The surface we are concerned with belongs to LptC from Spirochaetia, the periplasmic protein of the LPS export ABC transporter. The binder covered a stretch of strands and their flanking loops, where aromatic and aliphatic side chains lay among charged ones. All the structures and binding outcomes that follow came from computation, and none was measured.

Here is the target sequence: MIRWYVVGFLKQSKFPIPGLFTLLLTLLSCGFYNPEVSGQGPVFRPEVDMIGNFRGRRIVYDRNDSIIETAVIDRSCELKDGPVVDCRLDILYERIQDRVVLNRSYALEYREALDASLHLTSEREDLKGKIHGAAFHLTGEGEVPGSEEKVNQEIRFIALSDGEALETILYSYLGFRSGKSVTFWRRVGE

And here is the starting design, a 63-residue minibinder: SEARKEAKELLKELVKEDLDVASYYVMKFLLIMSKSPKLDERLEELAKEVKKAIKEAKKRNAQ

Modelled complex:
Amino acid sequence: MIRWYVVGFLKQSKFPIPGLFTLLLTLLSCGFYNPEVSGQGPVFRPEVDMIGNFRGRRIVYDRNDSIIETAVIDRSCELKDGPVVDCRLDILYERIQDRVVLNRSYALEYREALDASLHLTSEREDLKGKIHGAAFHLTGEGEVPGSEEKVNQEIRFIALSDGEALETILYSYLGFRSGKSVTFWRRVGE
Amino acid sequence: SEARKEAKELLKELVKEDLDVASYYVMKFLLIMSKSPKLDERLEELAKEVKKAIKEAKKRNAQ
Repeated sequence: MIRWYVVGFLKQSKFPIPGLFTLLLTLLSCGFYNPEVSGQGPVFRPEVDMIGNFRGRRIVYDRNDSIIETAVIDRSCELKDGPVVDCRLDILYERIQDRVVLNRSYALEYREALDASLHLTSEREDLKGKIHGAAFHLTGEGEVPGSEEKVNQEIRFIALSDGEALETILYSYLGFRSGKSVTFWRRVGE
Repeated sequence: SEARKEAKELLKELVKEDLDVASYYVMKFLLIMSKSPKLDERLEELAKEVKKAIKEAKKRNAQ
């Protein structure tokens, strides 16, 4: 009964003093809800959900959303002891017509059932972070090839549905946020 | 390589003049550095573009 009045009152687009009080009570009840784990889908399990073959389509942007490059990526992942998810990425950059092979490892450590850490390494990358519901968030550094210089990276990976995901990578170099890439992943057959 | 060092120094200069223009060329530099064939040739070409961008940015910023 009270929920009906609160919902209807908010849809009237105005918040008189009584409506503001009702909104505050609603916000208080949300205090038992963890917004970082509020996803309604299953918790992302890299050791299950990342295994197999995926096709990625990537767009690389500068900070003003100008398109620098596009890529098609084939990702193949298998589970190893540890647990570790070992992935091979075959990246075709379409504008420069250049192909890159990158081998990544995602080392997974559960402290508790919903408290999992993830450590991404490759020959150039070292990023760490956590899994939050259907998503993971990693931060760390990559190397500029042929240099000991570092590019700061922040990866947000969000599972959207079975076999589909959105991955955003934010890059910082030379003292500023220089750009980003966005990749849409989908599971494909063998 | 000398081309890589030159391009990086020019990018640092462009960053001081115009971050928005610099972001475009920094991202191109990072892509070229991902072991592209003809690395030096591509870096020399990038350096020429960045020199032009610096000149144009300084002209816009002239006070």

The binder's second helix supplied most of the interface. Its Val26, Met27, Leu30 and Leu31 covered a patch including the target's Ile68, Tyr171, Tyr173 and Phe176, while its first helix reached the target's Glu149 and Leu174. Each mutant was made from, and compared with, the best design so far, which I'll call the reference.

## Ala22 to Leu

Changing Ala22 to Leu, in the binder's second helix, gave a large predicted loss. Alanine had only grazed the target's Phe176, and with leucine the binder could not be placed reliably. Perhaps there was too little room for a larger side chain. The starting design remained the reference.

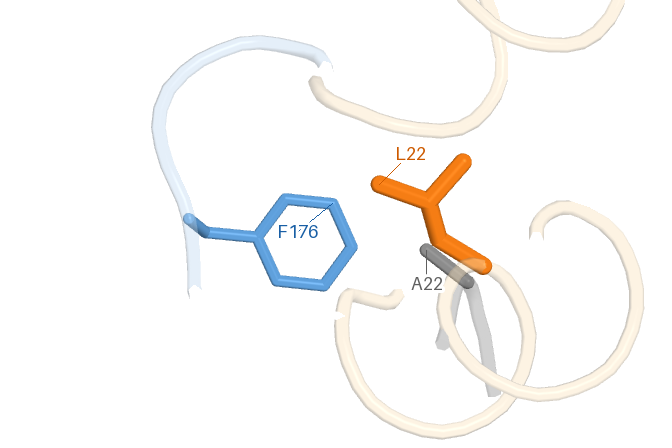
Ala22 to Leu is shown beside the target's Phe176, with the old side chain gray, the new one orange and the target blue. Only one of the repeated predictions is pictured each time, with dashes for its possible hydrogen bonds; the text follows the consensus of the predictions, so the two can differ.

## Lys8 to Phe and Ser23 to Trp

This mutant combined Lys8 to Phe in the first helix with Ser23 to Trp in the second, and it ranked far lower. Lys8 had formed a salt bridge with the target's Glu149, and Ser23 a hydrogen bond to the backbone of the target's Arg63. No trustworthy complex emerged. Lost charge or added bulk could have been responsible, and both edits were dropped.

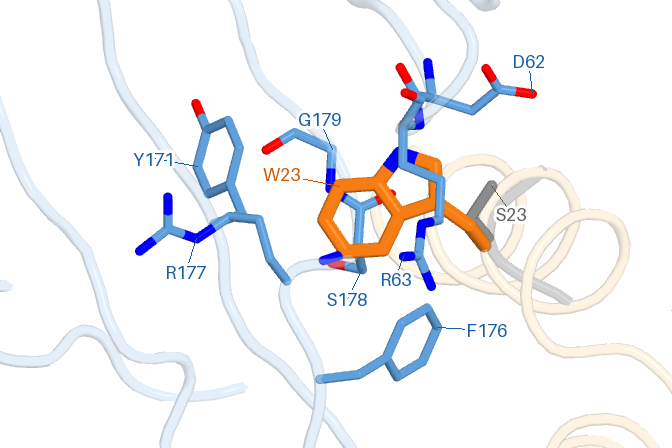
Ser23 to Trp is laid onto the earlier pose, near target residues including Arg63, Phe176 and Ser178.

## Leu11 to Ala and Leu19 to Pro

With Leu11 to Ala and Leu19 to Pro, the binder was predicted to bind far more weakly. Leu11, in the first helix, had brushed the target's Leu174, while Leu19, in the second, had rested against its Arg63 and Phe176. Proline can disrupt a helix, and alanine might have loosened the binder's core, but the mutant had no dependable placement and the effects could not be separated. Neither edit was kept.

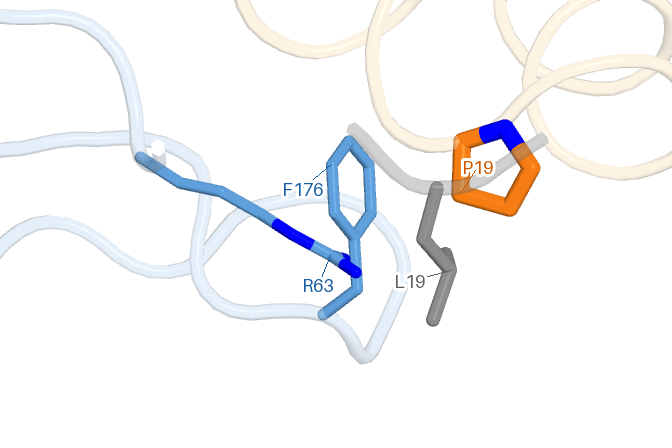
Leu19 to Pro appears with the target's Arg63 and Phe176.

## Lys8 to Arg

Lys8 to Arg, in the first helix, left the ranking essentially unchanged. Arginine preserved the salt bridge to the target's Glu149, suggesting that either positive side chain could serve. The binder's Lys12 also paired with that glutamate, and Val15 reached the target's Leu174, but the reference stayed as it was.

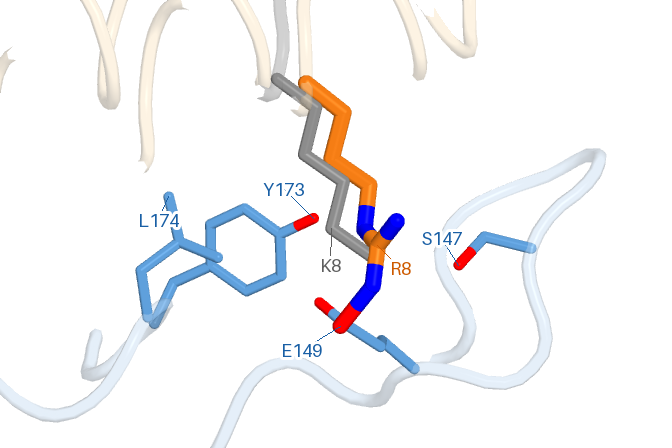
Lys8 to Arg is drawn with the target's Ser147, Glu149, Tyr173 and Leu174.

## Lys12 to Arg

One turn along the helix, Lys12 to Arg ranked about the same as the reference and was not kept. Both side chains leaned on the target's Leu174, presumably through the hydrocarbon stretch they have in common.

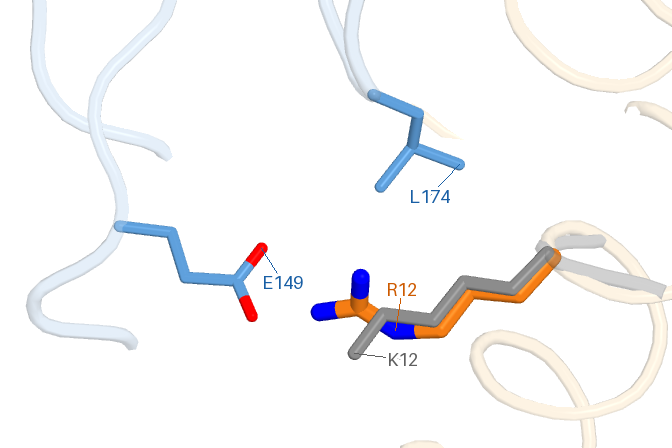
Lys12 to Arg is shown near the target's Glu149 and Leu174.

## Ser23 to Leu

Ser23 to Leu brought a large predicted loss. Serine had sat against the target's Arg63, Phe176 and Ser178, hydrogen bonding to the Arg63 backbone. Leucine is bulkier and has no hydroxyl, and the mutant found no convincing binding position. Consistent with the tryptophan mutant, this suggested that the second helix needed something small and polar here. Serine stayed.

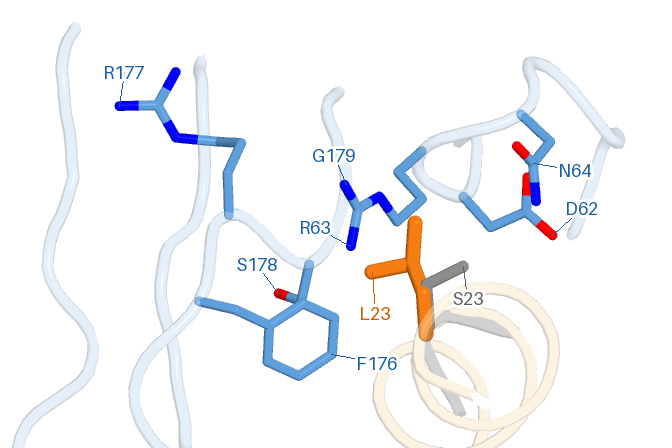
Ser23 to Leu is overlaid on the earlier pose, among target residues including Arg63, Phe176 and Ser178.

## Leu19 to Glu

The Leu19 to Glu mutant was predicted to bind more tightly. Leucine had simply lain against the target's Arg63 and Phe176. Glutamate kept the phenylalanine contact and formed a salt bridge with the arginine, so the likely benefit was a complementary charge at this end of the second helix. This mutant became the reference.

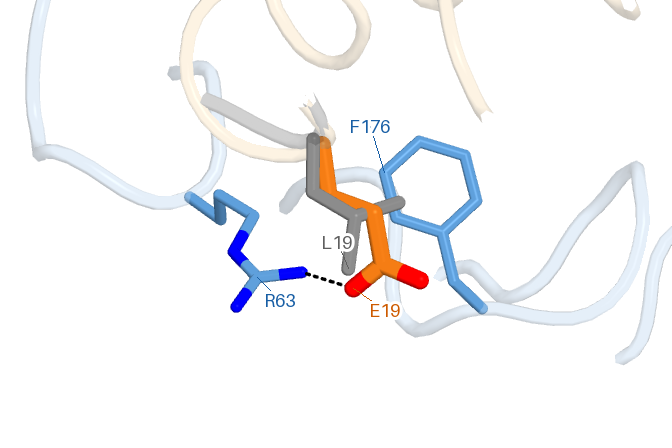
Leu19 to Glu is shown with the target's Arg63 and Phe176.

## Met33 to Pro

In the loop after the second helix, Met33 to Pro produced a predicted gain. Methionine had touched the target's Val144 and Pro145, whereas proline met its Ile96 and Asp98.

Other contacts shifted too. The binder's Arg4 gained a salt bridge to the target's Glu148, Leu30 gained a backbone hydrogen bond to the target's Ser147, and Phe29 settled against the target's Glu149 as Lys8 lost its packing there. Proline restricts the backbone and may have held the loop in a more suitable shape. It was carried forward with Glu19.

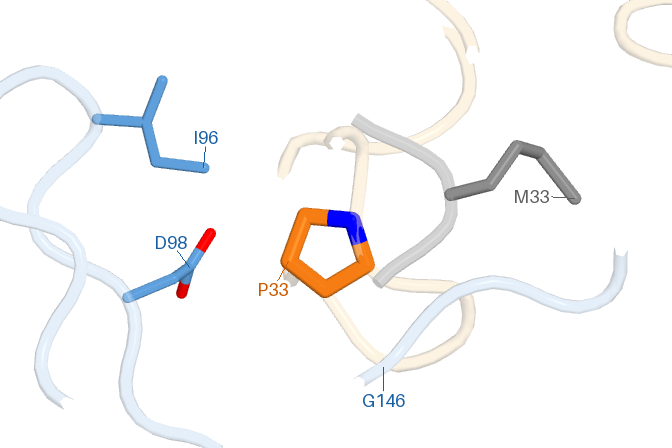
Met33 to Pro is shown with the old binder laid onto the new pose, beside the target's Ile96, Asp98 and Gly146.

## Tyr24 to Lys

Tyr24 to Lys, in the second helix, made no appreciable difference to predicted binding. Lysine retained tyrosine's contact with the target's Ile68 but not with its Asp62, and the binder's Asp20 no longer nestled against the target's Asn64. The ring therefore seemed dispensable, although the reference kept it.

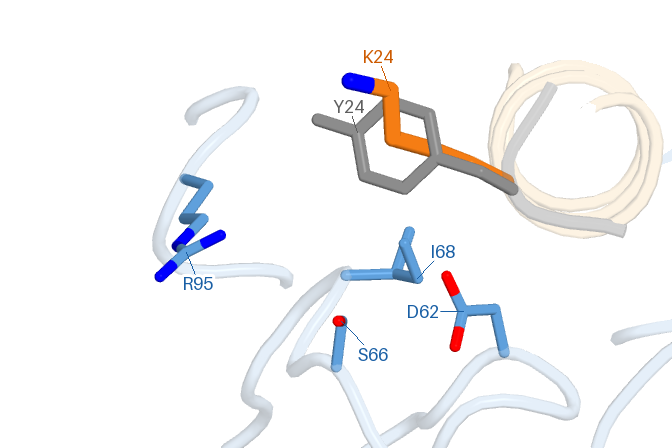
Tyr24 to Lys is drawn with the target's Asp62, Ser66, Ile68 and Arg95.

## Met27 to His

The mutant carrying Met27 to His ranked far lower. From the second helix, methionine had fitted among the target's Asp62, Ile68, Tyr171, Ser178 and Gly179. Histidine lost Asp62, though it added a hydrogen bond to the Ser178 backbone, and the binder's Val26, Leu30 and Leu31 also gave up contacts. A rigid, polar ring probably fitted this site less well than a flexible, hydrophobic chain. Methionine was retained.

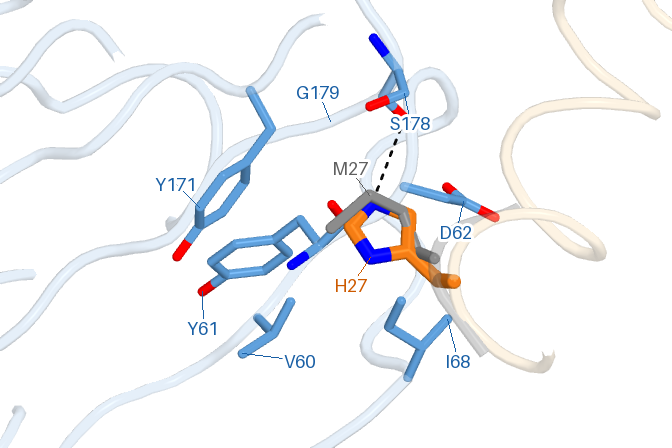
Met27 to His appears among target residues including Asp62, Ile68, Tyr171 and Ser178.

## Ser34 to Ala and Leu39 to Ala

Together, Ser34 to Ala in the loop and Leu39 to Ala in the third helix gave a predicted gain. Ala34 lost serine's side-chain hydrogen bond to the target's Gly146, but kept the bond between their backbones and the contact with the target's Glu148. Position 39 had no lasting contact with the target before or after.

Elsewhere, the binder's Leu30 and Leu31 reached the target's Val144, while the Arg4 bridge to Glu148 and the Leu30 bond to Ser147 disappeared. Better hydrophobic packing may have outweighed those losses, but neither edit could be credited alone. Both entered the reference.

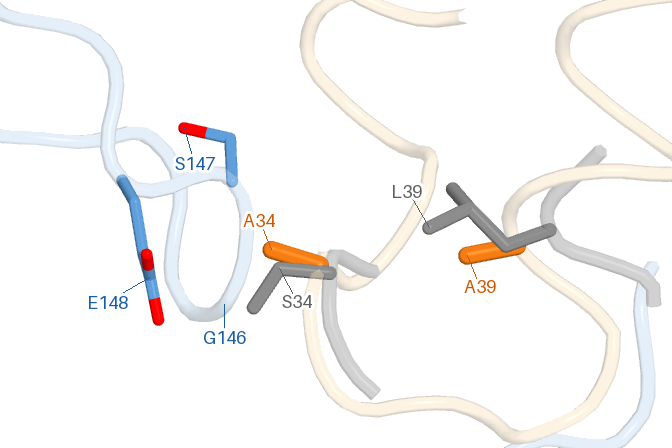
The Ser34 to Ala and Leu39 to Ala mutant is shown near the target's Gly146, Ser147 and Glu148.

## Glu19 to Trp and Tyr24 to Met

Pairing Glu19 to Trp with Tyr24 to Met, both in the second helix, led to a large predicted loss. Tryptophan still touched the target's Phe176 but could not form the salt bridge to its Arg63. Met24 met the target's Asp62 instead of Ile68, and the binder's Ser23 lost a hydrogen bond to the target's Ser178 backbone. The missing charge was a plausible cause, though it was not isolated. Both edits were discarded.

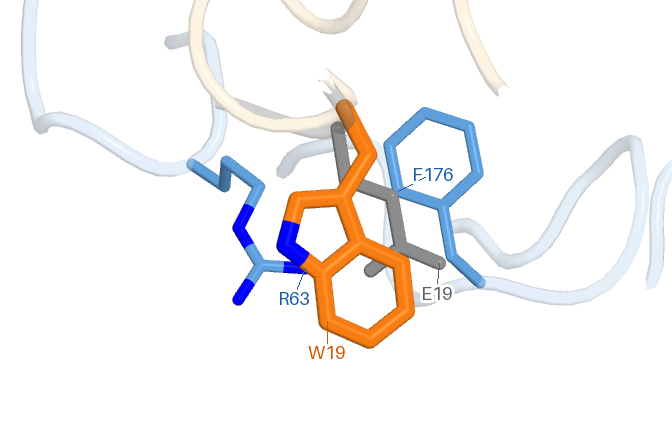
Glu19 to Trp is drawn beside the target's Arg63 and Phe176.

## Glu19 to Asp

Glu19 to Asp ranked roughly level with the reference. The shorter acid still bridged to the target's Arg63 and touched its Phe176, although the binder's Val15 slipped off the target's Leu174. Charge appeared to matter more than length here. Glutamate stayed.

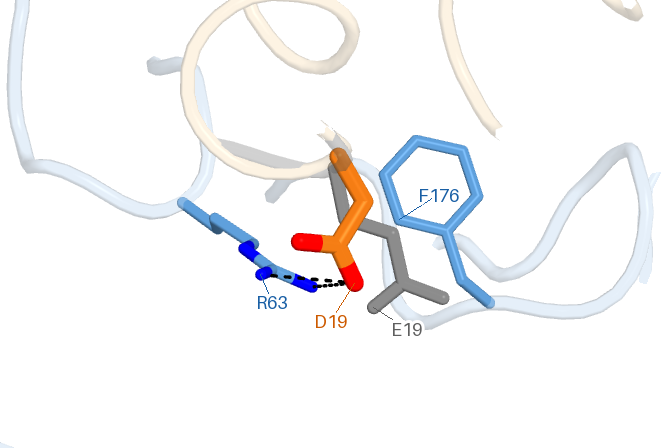
Glu19 to Asp appears with the target's Arg63 and Phe176.

## Ala34 to Pro

With Ala34 to Pro in the loop, the binder was predicted to bind more weakly. Proline lay against the target's Gly146 and Ser147, but alanine's backbone hydrogen bond with Gly146 was gone, as were its Glu148 contact and some packing by the binder's Leu31 and Pro33. Proline has no amide hydrogen and constrains the backbone, either of which could explain the missing bond. Alanine was kept.

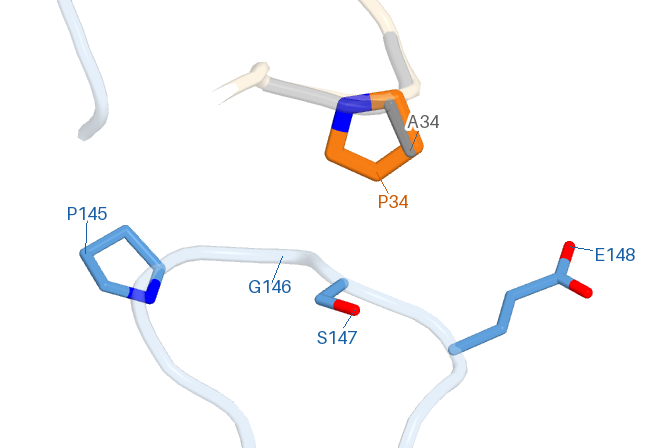
Ala34 to Pro is shown by the target's Pro145, Gly146, Ser147 and Glu148.

## Glu19 to Asp and Ile32 to Leu

Glu19 to Asp combined with Ile32 to Leu ranked lower, leaving the reference in place. Aspartate again held the bridge to the target's Arg63, and loop residue 32 only skimmed the target's Gly146 and Ser147 in either form. Since aspartate alone had been neutral, suspicion fell on Leu32 or the combination. The local contacts did not explain it, although the binder's Leu30 did lose touch with the target's Val144.

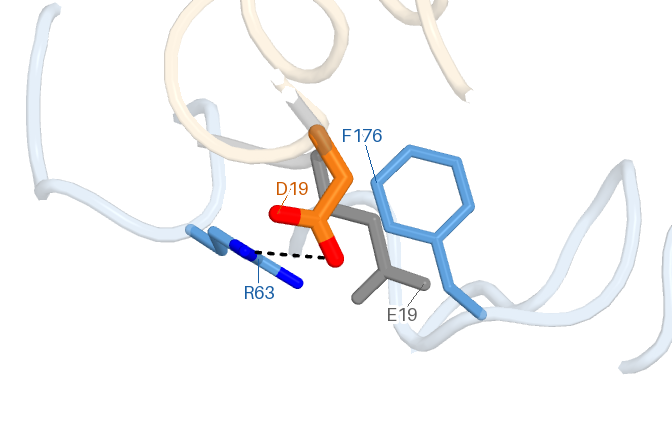
Glu19 to Asp in this double mutant is drawn with the target's Arg63 and Phe176.

## The resulting design

The best design overall carried Leu19 to Glu, Met33 to Pro, Ser34 to Ala and Leu39 to Ala. It ranked far higher than the start, and its interface was predicted with confidence.

Here is its sequence: SEARKEAKELLKELVKEDEDVASYYVMKFLLIPAKSPKADERLEELAKEVKKAIKEAKKRNAQ

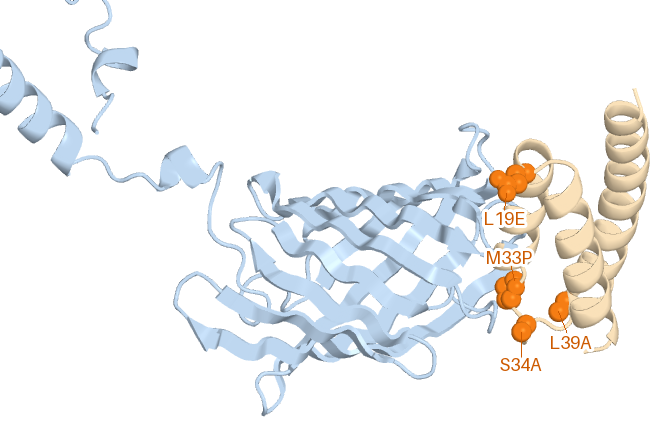
The whole final complex is shown with the target pale blue, the binder pale orange and the side chains that differ from the start as orange spheres.

So what did this target want from a binder? The predictions favored a hydrophobic face on the second helix, made of Val26, Met27, Leu30 and Leu31, with flexible methionine at 27. Beside it, they favored a small hydrogen-bonding serine at 23 and an acid of either length at 19, facing the target's Arg63. In the binder's loop, they preferred proline at 33 and a residue at 34 whose backbone could bond with the target's Gly146, with alanine there doing best in company with alanine at 39.

Lysine and arginine served alike at binder positions 8 and 12, and position 24 tolerated lysine. What the predictions disfavored was bulk at 22 or 23, histidine at 27 and proline at 34. Proline or tryptophan at 19 and leucine at 32 also called for caution, though each was seen only alongside another edit.